Replacements in a nanobody against a HlyD family adaptor subunit

The target is a HlyD family efflux transporter periplasmic adaptor subunit from a Phycisphaerales bacterium: MSVDQMTEAVAKGILEEVREDRIVLSIPHTDYQLHLVPTVPAAQLQPKLGKRVKGTIHAKALRIHPATGGGRFIEPVWGTPRIVAGKVLSADPEQKHAVIDLTVPFVVRTMDEQVFDGIIEPGRLVNFYVETGSSFTPLDG

The starting nanobody, numbered sequentially along the chain, is: EVQLVESGGGLVQAGGSLRLSCVASGINISENGMAWYRQPPGNERDWVATILGDITLYADSVKGRFTVSRDNAKNTLYLQMNSLEPEDTATYYCWDANNRIWGQGTLVTVSS

Structure prediction before any mutation:
Amino acid sequence: MSVDQMTEAVAKGILEEVREDRIVLSIPHTDYQLHLVPTVPAAQLQPKLGKRVKGTIHAKALRIHPATGGGRFIEPVWGTPRIVAGKVLSADPEQKHAVIDLTVPFVVRTMDEQVFDGIIEPGRLVNFYVETGSSFTPLDG
Amino acid sequence: EVQLVESGGGLVQAGGSLRLSCVASGINISENGMAWYRQPPGNERDWVATILGDITLYADSVKGRFTVSRDNAKNTLYLQMNSLEPEDTATYYCWDANNRIWGQGTLVTVSS
Repeated sequence: MSVDQMTEAVAKGILEEVREDRIVLSIPHTDYQLHLVPTVPAAQLQPKLGKRVKGTIHAKALRIHPATGGGRFIEPVWGTPRIVAGKVLSADPEQKHAVIDLTVPFVVRTMDEQVFDGIIEPGRLVNFYVETGSSFTPLDG
Repeated sequence: EVQLVESGGGLVQAGGSLRLSCVASGINISENGMAWYRQPPGNERDWVATILGDITLYADSVKGRFTVSRDNAKNTLYLQMNSLEPEDTATYYCWDANNRIWGQGTLVTVSS
């Protein structure tokens, strides 16, 4: 992932819960409480409980669709992300991922057969299912 | 002047059925992520179902018993609830995920 893609991919939230198999990240100015799988041991995150954290959120989509409705959302509002909508920030068709602003940025890996051209391009609006198990990787700090 | 108004709640016996409606005004819901949530007495509000286009998704507790749908011509979201159980007793809320607007709720009481 390029330096520009890493900057766009930074998610910020408040770390509400830490467990070995799950964290809860609340997103400021929203009702969202995202249940995410940590990619690091809980002990590394425990000191940040109740505090602001930065990291990247990674999800896997089956098929990403053009959206005609406006807005950005994550459903359900609290729980594991399942249905999402937002705006493409960057796309990498060779590596089969995109950074998408779903109110908070997600790095989304697509299926190998996904057509990017005309669909997953910067500025485009998209919606899609995400598989369960979206993860959180903390950035230093 | 955006409103979501739920209706269709009431008292129903276990095993029965009920259909909830959510009429939207001030917005067009046809292309939005629309959802039902419920708040059991004394508990937090829980997700029930979401619809976006032809895509539907259900909480495990209601899958196979509840069906979310909409009628775009009437700008109305529906929840068909079958095989109701006392655990389904809750205030049911309509949610527009795009506009982040809640309805005011409709009470469903399922008696044994």

All structures and binding outcomes here are computer predictions, and none has been measured in an experiment.

Is Thr50→Pro + Leu52→Phe + Leu57→Val in the starting nanobody predicted to be beneficial, detrimental or neutral? Strongly detrimental. All three positions belong to CDR2 and originally touch the target's Ile83. Thr50 also hydrogen-bonds to the target's Glu75, Leu52 lies against its Phe73 and Asn127, and Leu57 meets its Arg82. The mutant has no reliable bound arrangement, so its contacts cannot be read. Proline lacks threonine's hydroxyl and constrains the backbone, but no single replacement can be blamed. The starting design remains the parent, meaning the best design so far, from which each mutant is made and against which it is judged.

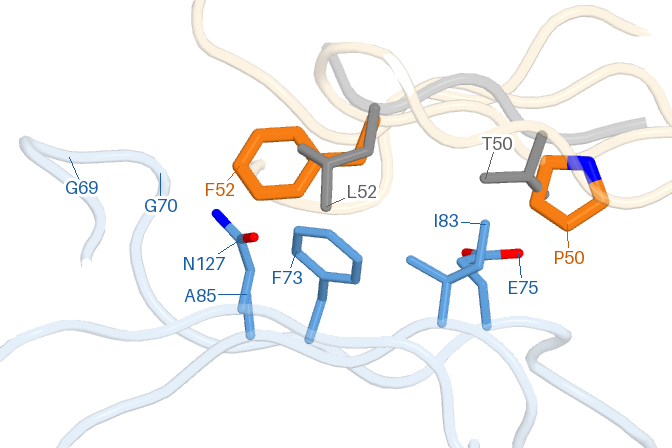
Leu52→Phe and Thr50→Pro near the target's Phe73, Glu75, Ile83 and Asn127, with old side chains in gray, new ones in orange and target residues in blue. Here and below, any dashes link polar atoms that lie close in one sampled model; the text goes by what most predictions agree on, which may be fewer bonds.

Will the target be bound less tightly after Leu52→Ile alone? Yes, less tightly, according to the prediction. Isoleucine still reaches the target's Phe73 and Asn127 but loses Ile83. It is as hydrophobic as leucine and the same size, so its branch next to the backbone may simply be a poorer shape for this site. Leu52 stays.

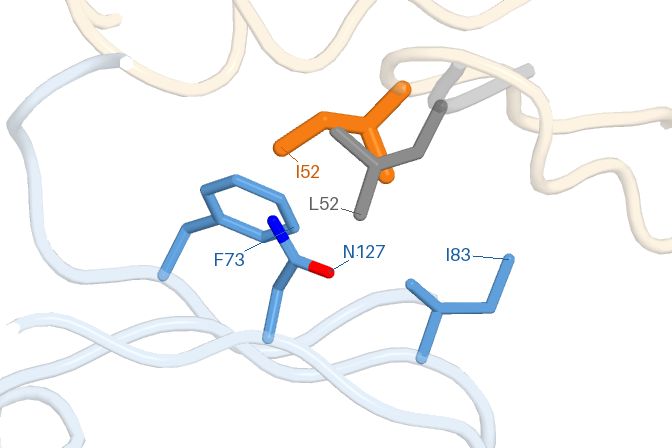
Leu52→Ile with the target's Phe73, Ile83 and Asn127.

Does predicted binding go up, go down or stay flat with Ile55→Leu? Up. In CDR2, Ile55 rests only on the target's Tyr129, whereas leucine also reaches Ile83 and Phe128. Branching farther from the backbone seems to let it cover more of this hydrophobic patch on the target's strands. Elsewhere, the binder's Glu31 comes against the target's Gly69, and its Arg100 against the target's Thr30. This mutant becomes the parent.

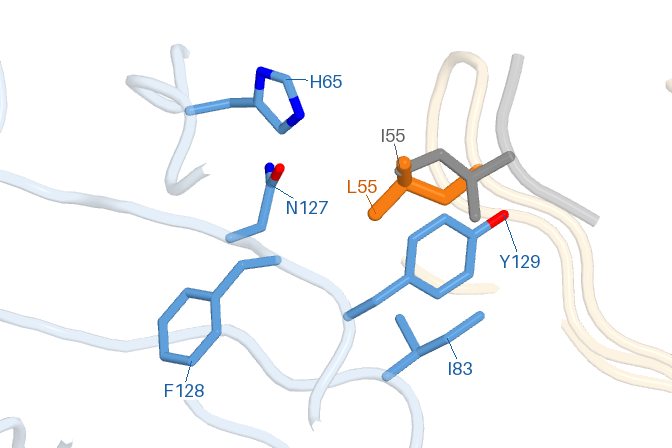
Ile55→Leu with the target's His65, Ile83, Asn127, Phe128 and Tyr129.

How would Gly33→Leu change the interaction with the target? It is predicted to weaken it severely. Gly33, in CDR1, only grazes the target's Phe73, and with leucine there the model cannot settle on a complex. What looks like an empty spot may have no room for a side chain, or the loop may need a backbone shape that glycine allows. Glycine is kept.

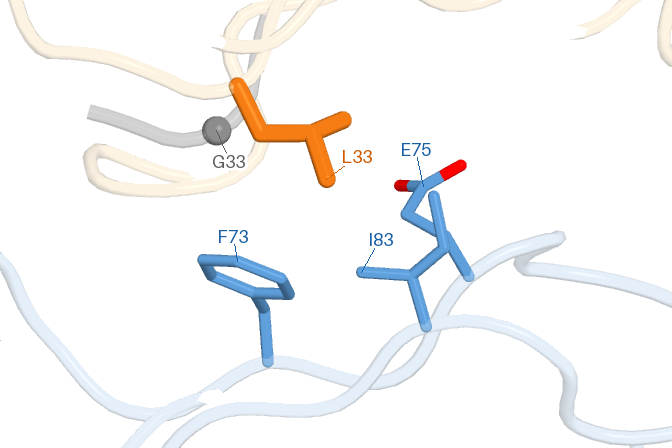
Gly33→Leu with the target's Phe73, Glu75 and Ile83.

Is the Ala97→Ile mutant predicted to be the better binder? No, it is predicted to be far worse. The methyl group of Ala97, in CDR3, sits against the target's Phe73 and Glu75. Isoleucine yields no trustworthy docking, which suggests that the space suits a methyl group and little more. The parent keeps its alanine.

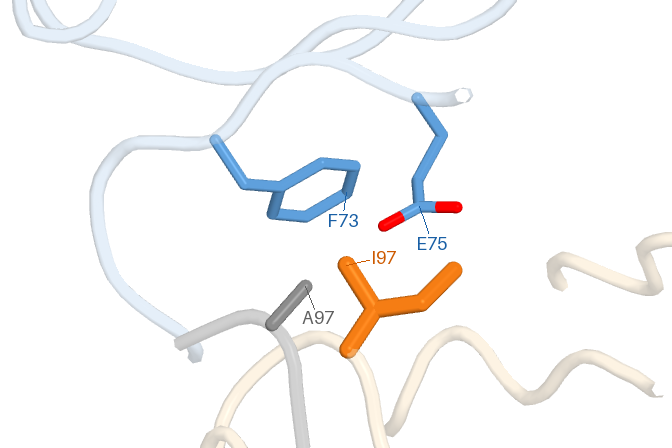
Ala97→Ile with the target's Phe73 and Glu75.

Gain, loss or no change from Gly33→Asn? A large predicted loss. Again the faint touch on the target's Phe73 gives way to a complex that cannot be placed with confidence. Asparagine is polar and leucine is not, so their shared result points to size or backbone shape more than polarity. The parent is unchanged.

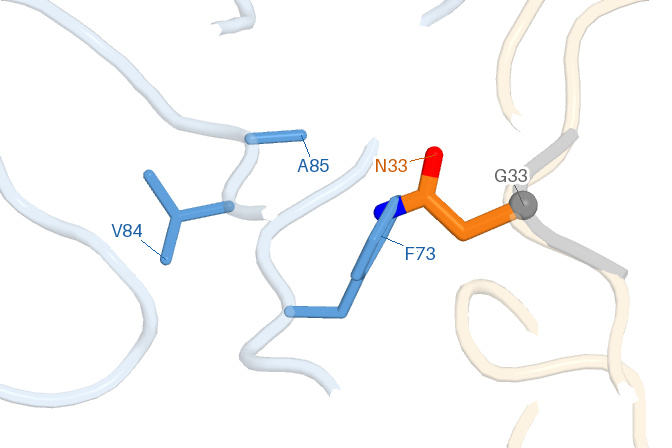
Gly33→Asn, laid onto the parent's pose, with the target's Phe73, Val84 and Ala85.

Which describes Leu52→Ile + Leu55→Ile + Leu57→Ile: beneficial, detrimental or neutral? Detrimental, by a wide predicted margin. Ile52 touches the target's Phe73 and Asn127, just as leucine does in the current parent. Ile55 keeps the target's Ile83 and Tyr129 but loses Phe128, and Ile57 keeps Arg82 while trading Ile83 for Tyr129. Isoleucine has already done worse than leucine at 52 and at 55 separately, so those costs may add up, while the share of position 57 is unknown. All three leucines stay.

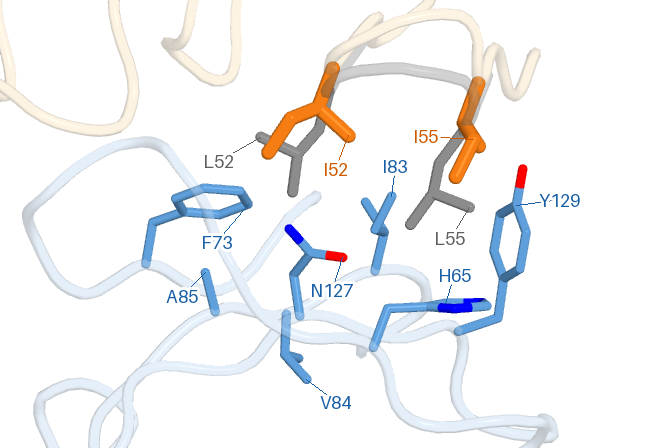
Leu55→Ile and Leu52→Ile with the target's His65, Phe73, Ile83, Asn127 and Tyr129.

Will the target be held less tightly after Gly33→Ser? Yes, the prediction is much less tightly. Serine makes fuller contact with the target's Phe73 than glycine does, and the binder's Arg100 gains a hydrogen bond to the backbone of the target's Arg72. However, the binder's Glu31 loses both its packing and its hydrogen bond at the target's Gly69, and Thr50 loses its bond to the target's Glu75. Even a small side chain here appears to push neighbors out of position, so Gly33 is retained.

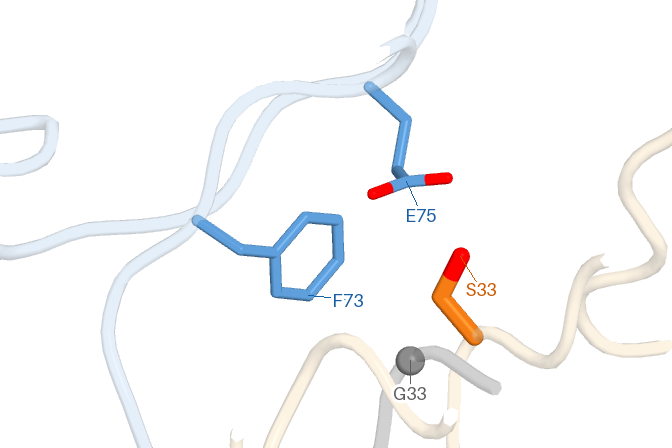
Gly33→Ser with the target's Phe73 and Glu75.

Up, down or flat: where does Leu52→His take predicted binding? Sharply up. Histidine preserves leucine's contacts with the target's Phe73 and Asn127, and adds hydrogen bonds to Asn127 and the backbone of Gly69. The site offers polar partners beside an aromatic ring, and a flat imidazole can serve both, which probably explains the gain.

Around it, the binder's Glu31 forms a backbone-to-backbone hydrogen bond with the target's Gly70, Tyr37 settles against the target's Glu75, and Leu55 reaches the target's His65. The binder's Asn98 slips off the target's Phe73. His52 joins Leu55 in the new parent.

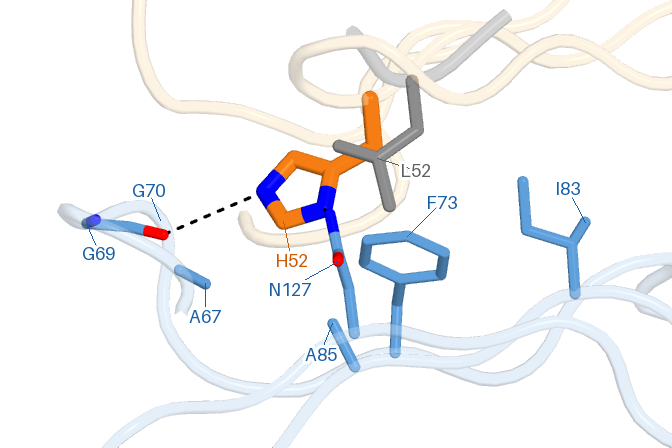
Leu52→His with the target's Gly69, Gly70, Phe73, Ile83 and Asn127.

What would Thr50→Asp do to the interaction? It would weaken it greatly, the model predicts. Aspartate still touches the target's Glu75 and Ile83, but threonine's hydrogen bond to Glu75 is replaced by two negative charges close together. The likely repulsion seems to disturb more distant contacts too: the binder's Glu31, His52 and Asn98 lose hydrogen bonds to the target backbone at Gly70, Gly69 and Arg72, respectively. Thr50 remains.

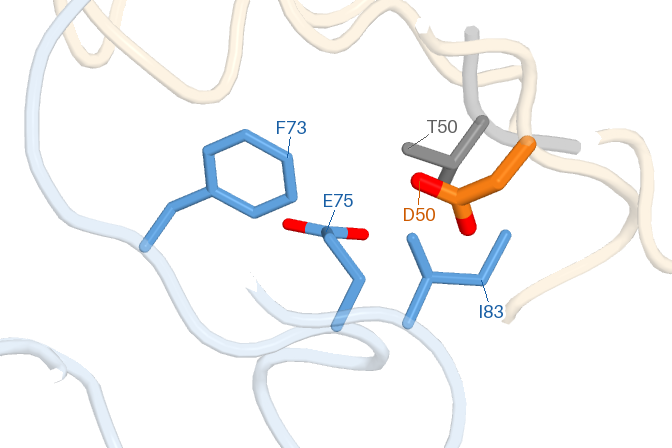
Thr50→Asp with the target's Phe73, Glu75 and Ile83.

Is Glu31→Leu + Leu55→Ile + Asn98→Thr predicted to bind better than the parent? No, it is predicted to be comparable. In CDR1, Leu31 keeps the contact with the target's Gly69 and the bond to Gly70, which uses only backbone atoms. Ile55 loses the target's His65 but holds the rest of its patch. In CDR3, Thr98 still touches and hydrogen-bonds to the target's Gly70, but drops asparagine's bond to the Arg72 backbone. Most contacts survive, although opposing effects could be canceling. None of these replacements is carried forward.

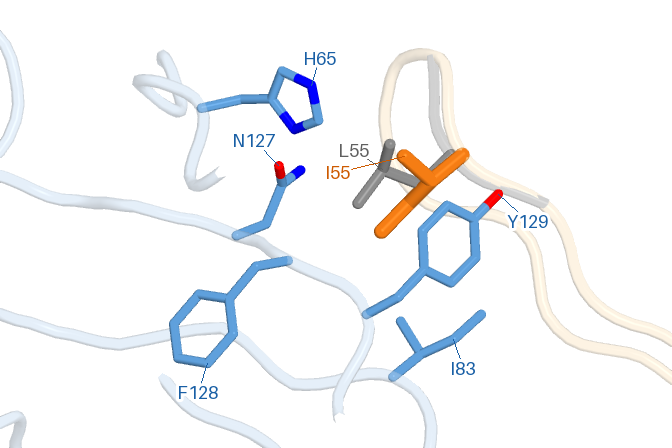
Leu55→Ile with the target's His65, Ile83, Asn127, Phe128 and Tyr129.

Gain, loss or no change from Gly53→Leu + Leu57→Ala + Asn98→Ser? A predicted gain. In CDR2, Leu53 touches the target's Ala67, where glycine had no lasting contact. Ala57 retains the target's Ile83 but gives up Arg82 and Tyr129. Ser98 keeps the contact and hydrogen bond with the target's Gly70 and loses the bond to Arg72.

Meanwhile, the binder's Trp47 comes against the target's Arg82, the backbone of Tyr58 hydrogen-bonds to that arginine, and Glu31 meets the target's Thr68. A smaller residue at 57 may let its neighbors approach Arg82, but this mutant cannot apportion the credit. All three replacements enter the parent.

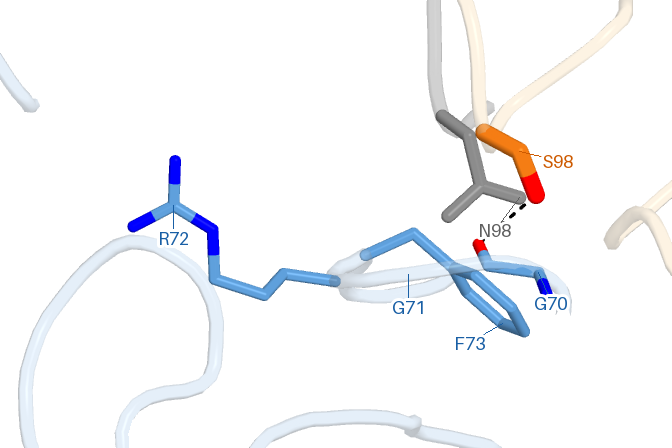
Asn98→Ser with the target's Gly70, Gly71, Arg72 and Phe73.

Should Ala97→Tyr be called beneficial, detrimental or neutral? Heavily detrimental in the prediction. Tyrosine keeps alanine's contacts with the target's Phe73 and Glu75 and extends to Val77. Yet the binder's framework residue Tyr37 loses its packing and hydrogen bond with Glu75, which Trp47 takes up instead, and Leu55 leaves the target's His65. As with isoleucine, bulk at 97 seems to disrupt a close fit, even though the new side chain itself touches more. Ala97 stays.

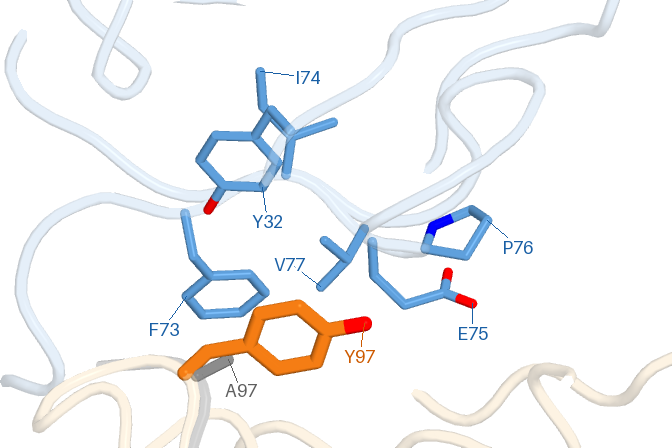
Ala97→Tyr with the target's Phe73, Glu75, Pro76 and Val77.

Will binding be looser after Glu31→Asp + Gly33→Tyr + His52→Ile? Yes, it is expected to be far looser. No dependable complex emerges. Isoleucine cannot make the hydrogen bonds of His52 to the target's Gly69 and Asn127, tyrosine puts a ring where Gly33 just brushes the target's Phe73, and aspartate shortens a side chain that bonds to the target's Thr68. Earlier mutants make 33 and 52 the likelier causes, though the effects are not separated here. The parent stands.

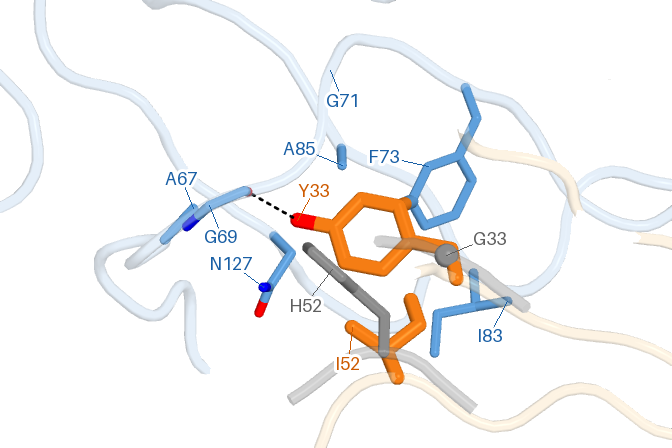
His52→Ile and Gly33→Tyr with the target's Gly69, Phe73, Ile83 and Asn127.

Is predicted binding up, down or flat after Leu53→Gly? Essentially flat. Restoring glycine removes the contact with the target's Ala67 at little apparent cost. The earlier gain from three replacements therefore probably came from Ala57, Ser98 or both. With no improvement from the reversal, the parent retains Leu53.

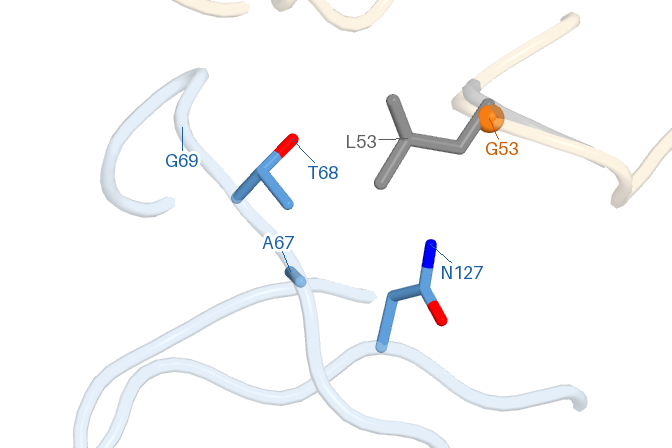
Leu53→Gly with the target's Ala67, Thr68, Gly69 and Asn127.

How would Gly33→Phe alter the interaction? It is predicted to weaken it drastically. An aromatic ring might seem a natural partner for the target's Phe73, which glycine scarcely reaches, but the model finds no convincing bound structure. This agrees with the other replacements at 33, where either space or backbone freedom appears to be limiting. Glycine stays.

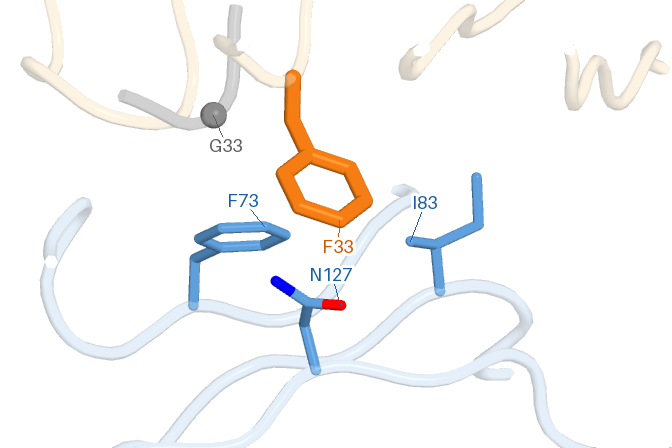
Gly33→Phe with the target's Phe73, Ile83 and Asn127.

The best design carries Leu52→His + Gly53→Leu + Ile55→Leu + Leu57→Ala + Asn98→Ser. It is predicted to bind far better than the starting nanobody, with a confidently modelled interface, and its sequence is: EVQLVESGGGLVQAGGSLRLSCVASGINISENGMAWYRQPPGNERDWVATIHLDLTAYADSVKGRFTVSRDNAKNTLYLQMNSLEPEDTATYYCWDASNRIWGQGTLVTVSS

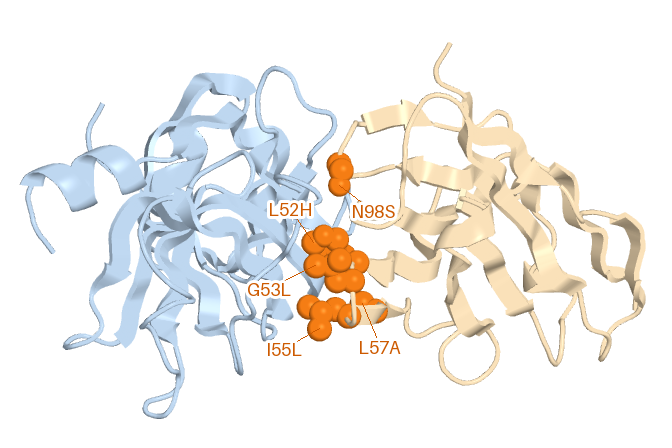
The whole final complex, with the target in pale blue, the binder in pale orange and the side chains that differ from the start as orange spheres.

The predictions favor a binder that fits closely around the target's Phe73 and Glu75 and spreads onto the neighboring strands. At binder position 52 they favor histidine, which lies against Phe73 while hydrogen-bonding to the target's Gly69 and Asn127. At 55 they favor leucine, covering the target's His65, Ile83, Phe128 and Tyr129. The target's Glu75 is met by uncharged hydrogen-bond donors, the binder's Thr50, Tyr37 and Trp95. The framework's Tyr37, Arg45, Trp47 and Trp102 also cover the target's loop from Pro76 to Trp78, although these positions and Trp95 were never varied.

Small residues at binder positions 57 and 98, alanine and serine, are favored together, with their separate contributions unresolved. Positions 31 and 98 hold the target's backbone at Gly70 with more than one kind of side chain, and the choice between leucine and glycine at 53 matters little. The predictions argue against replacing Gly33, enlarging Ala97, putting isoleucine at 52, or placing a negative charge at 50 beside the target's Glu75. An added contact is of little use when it costs the hydrogen bonds around it.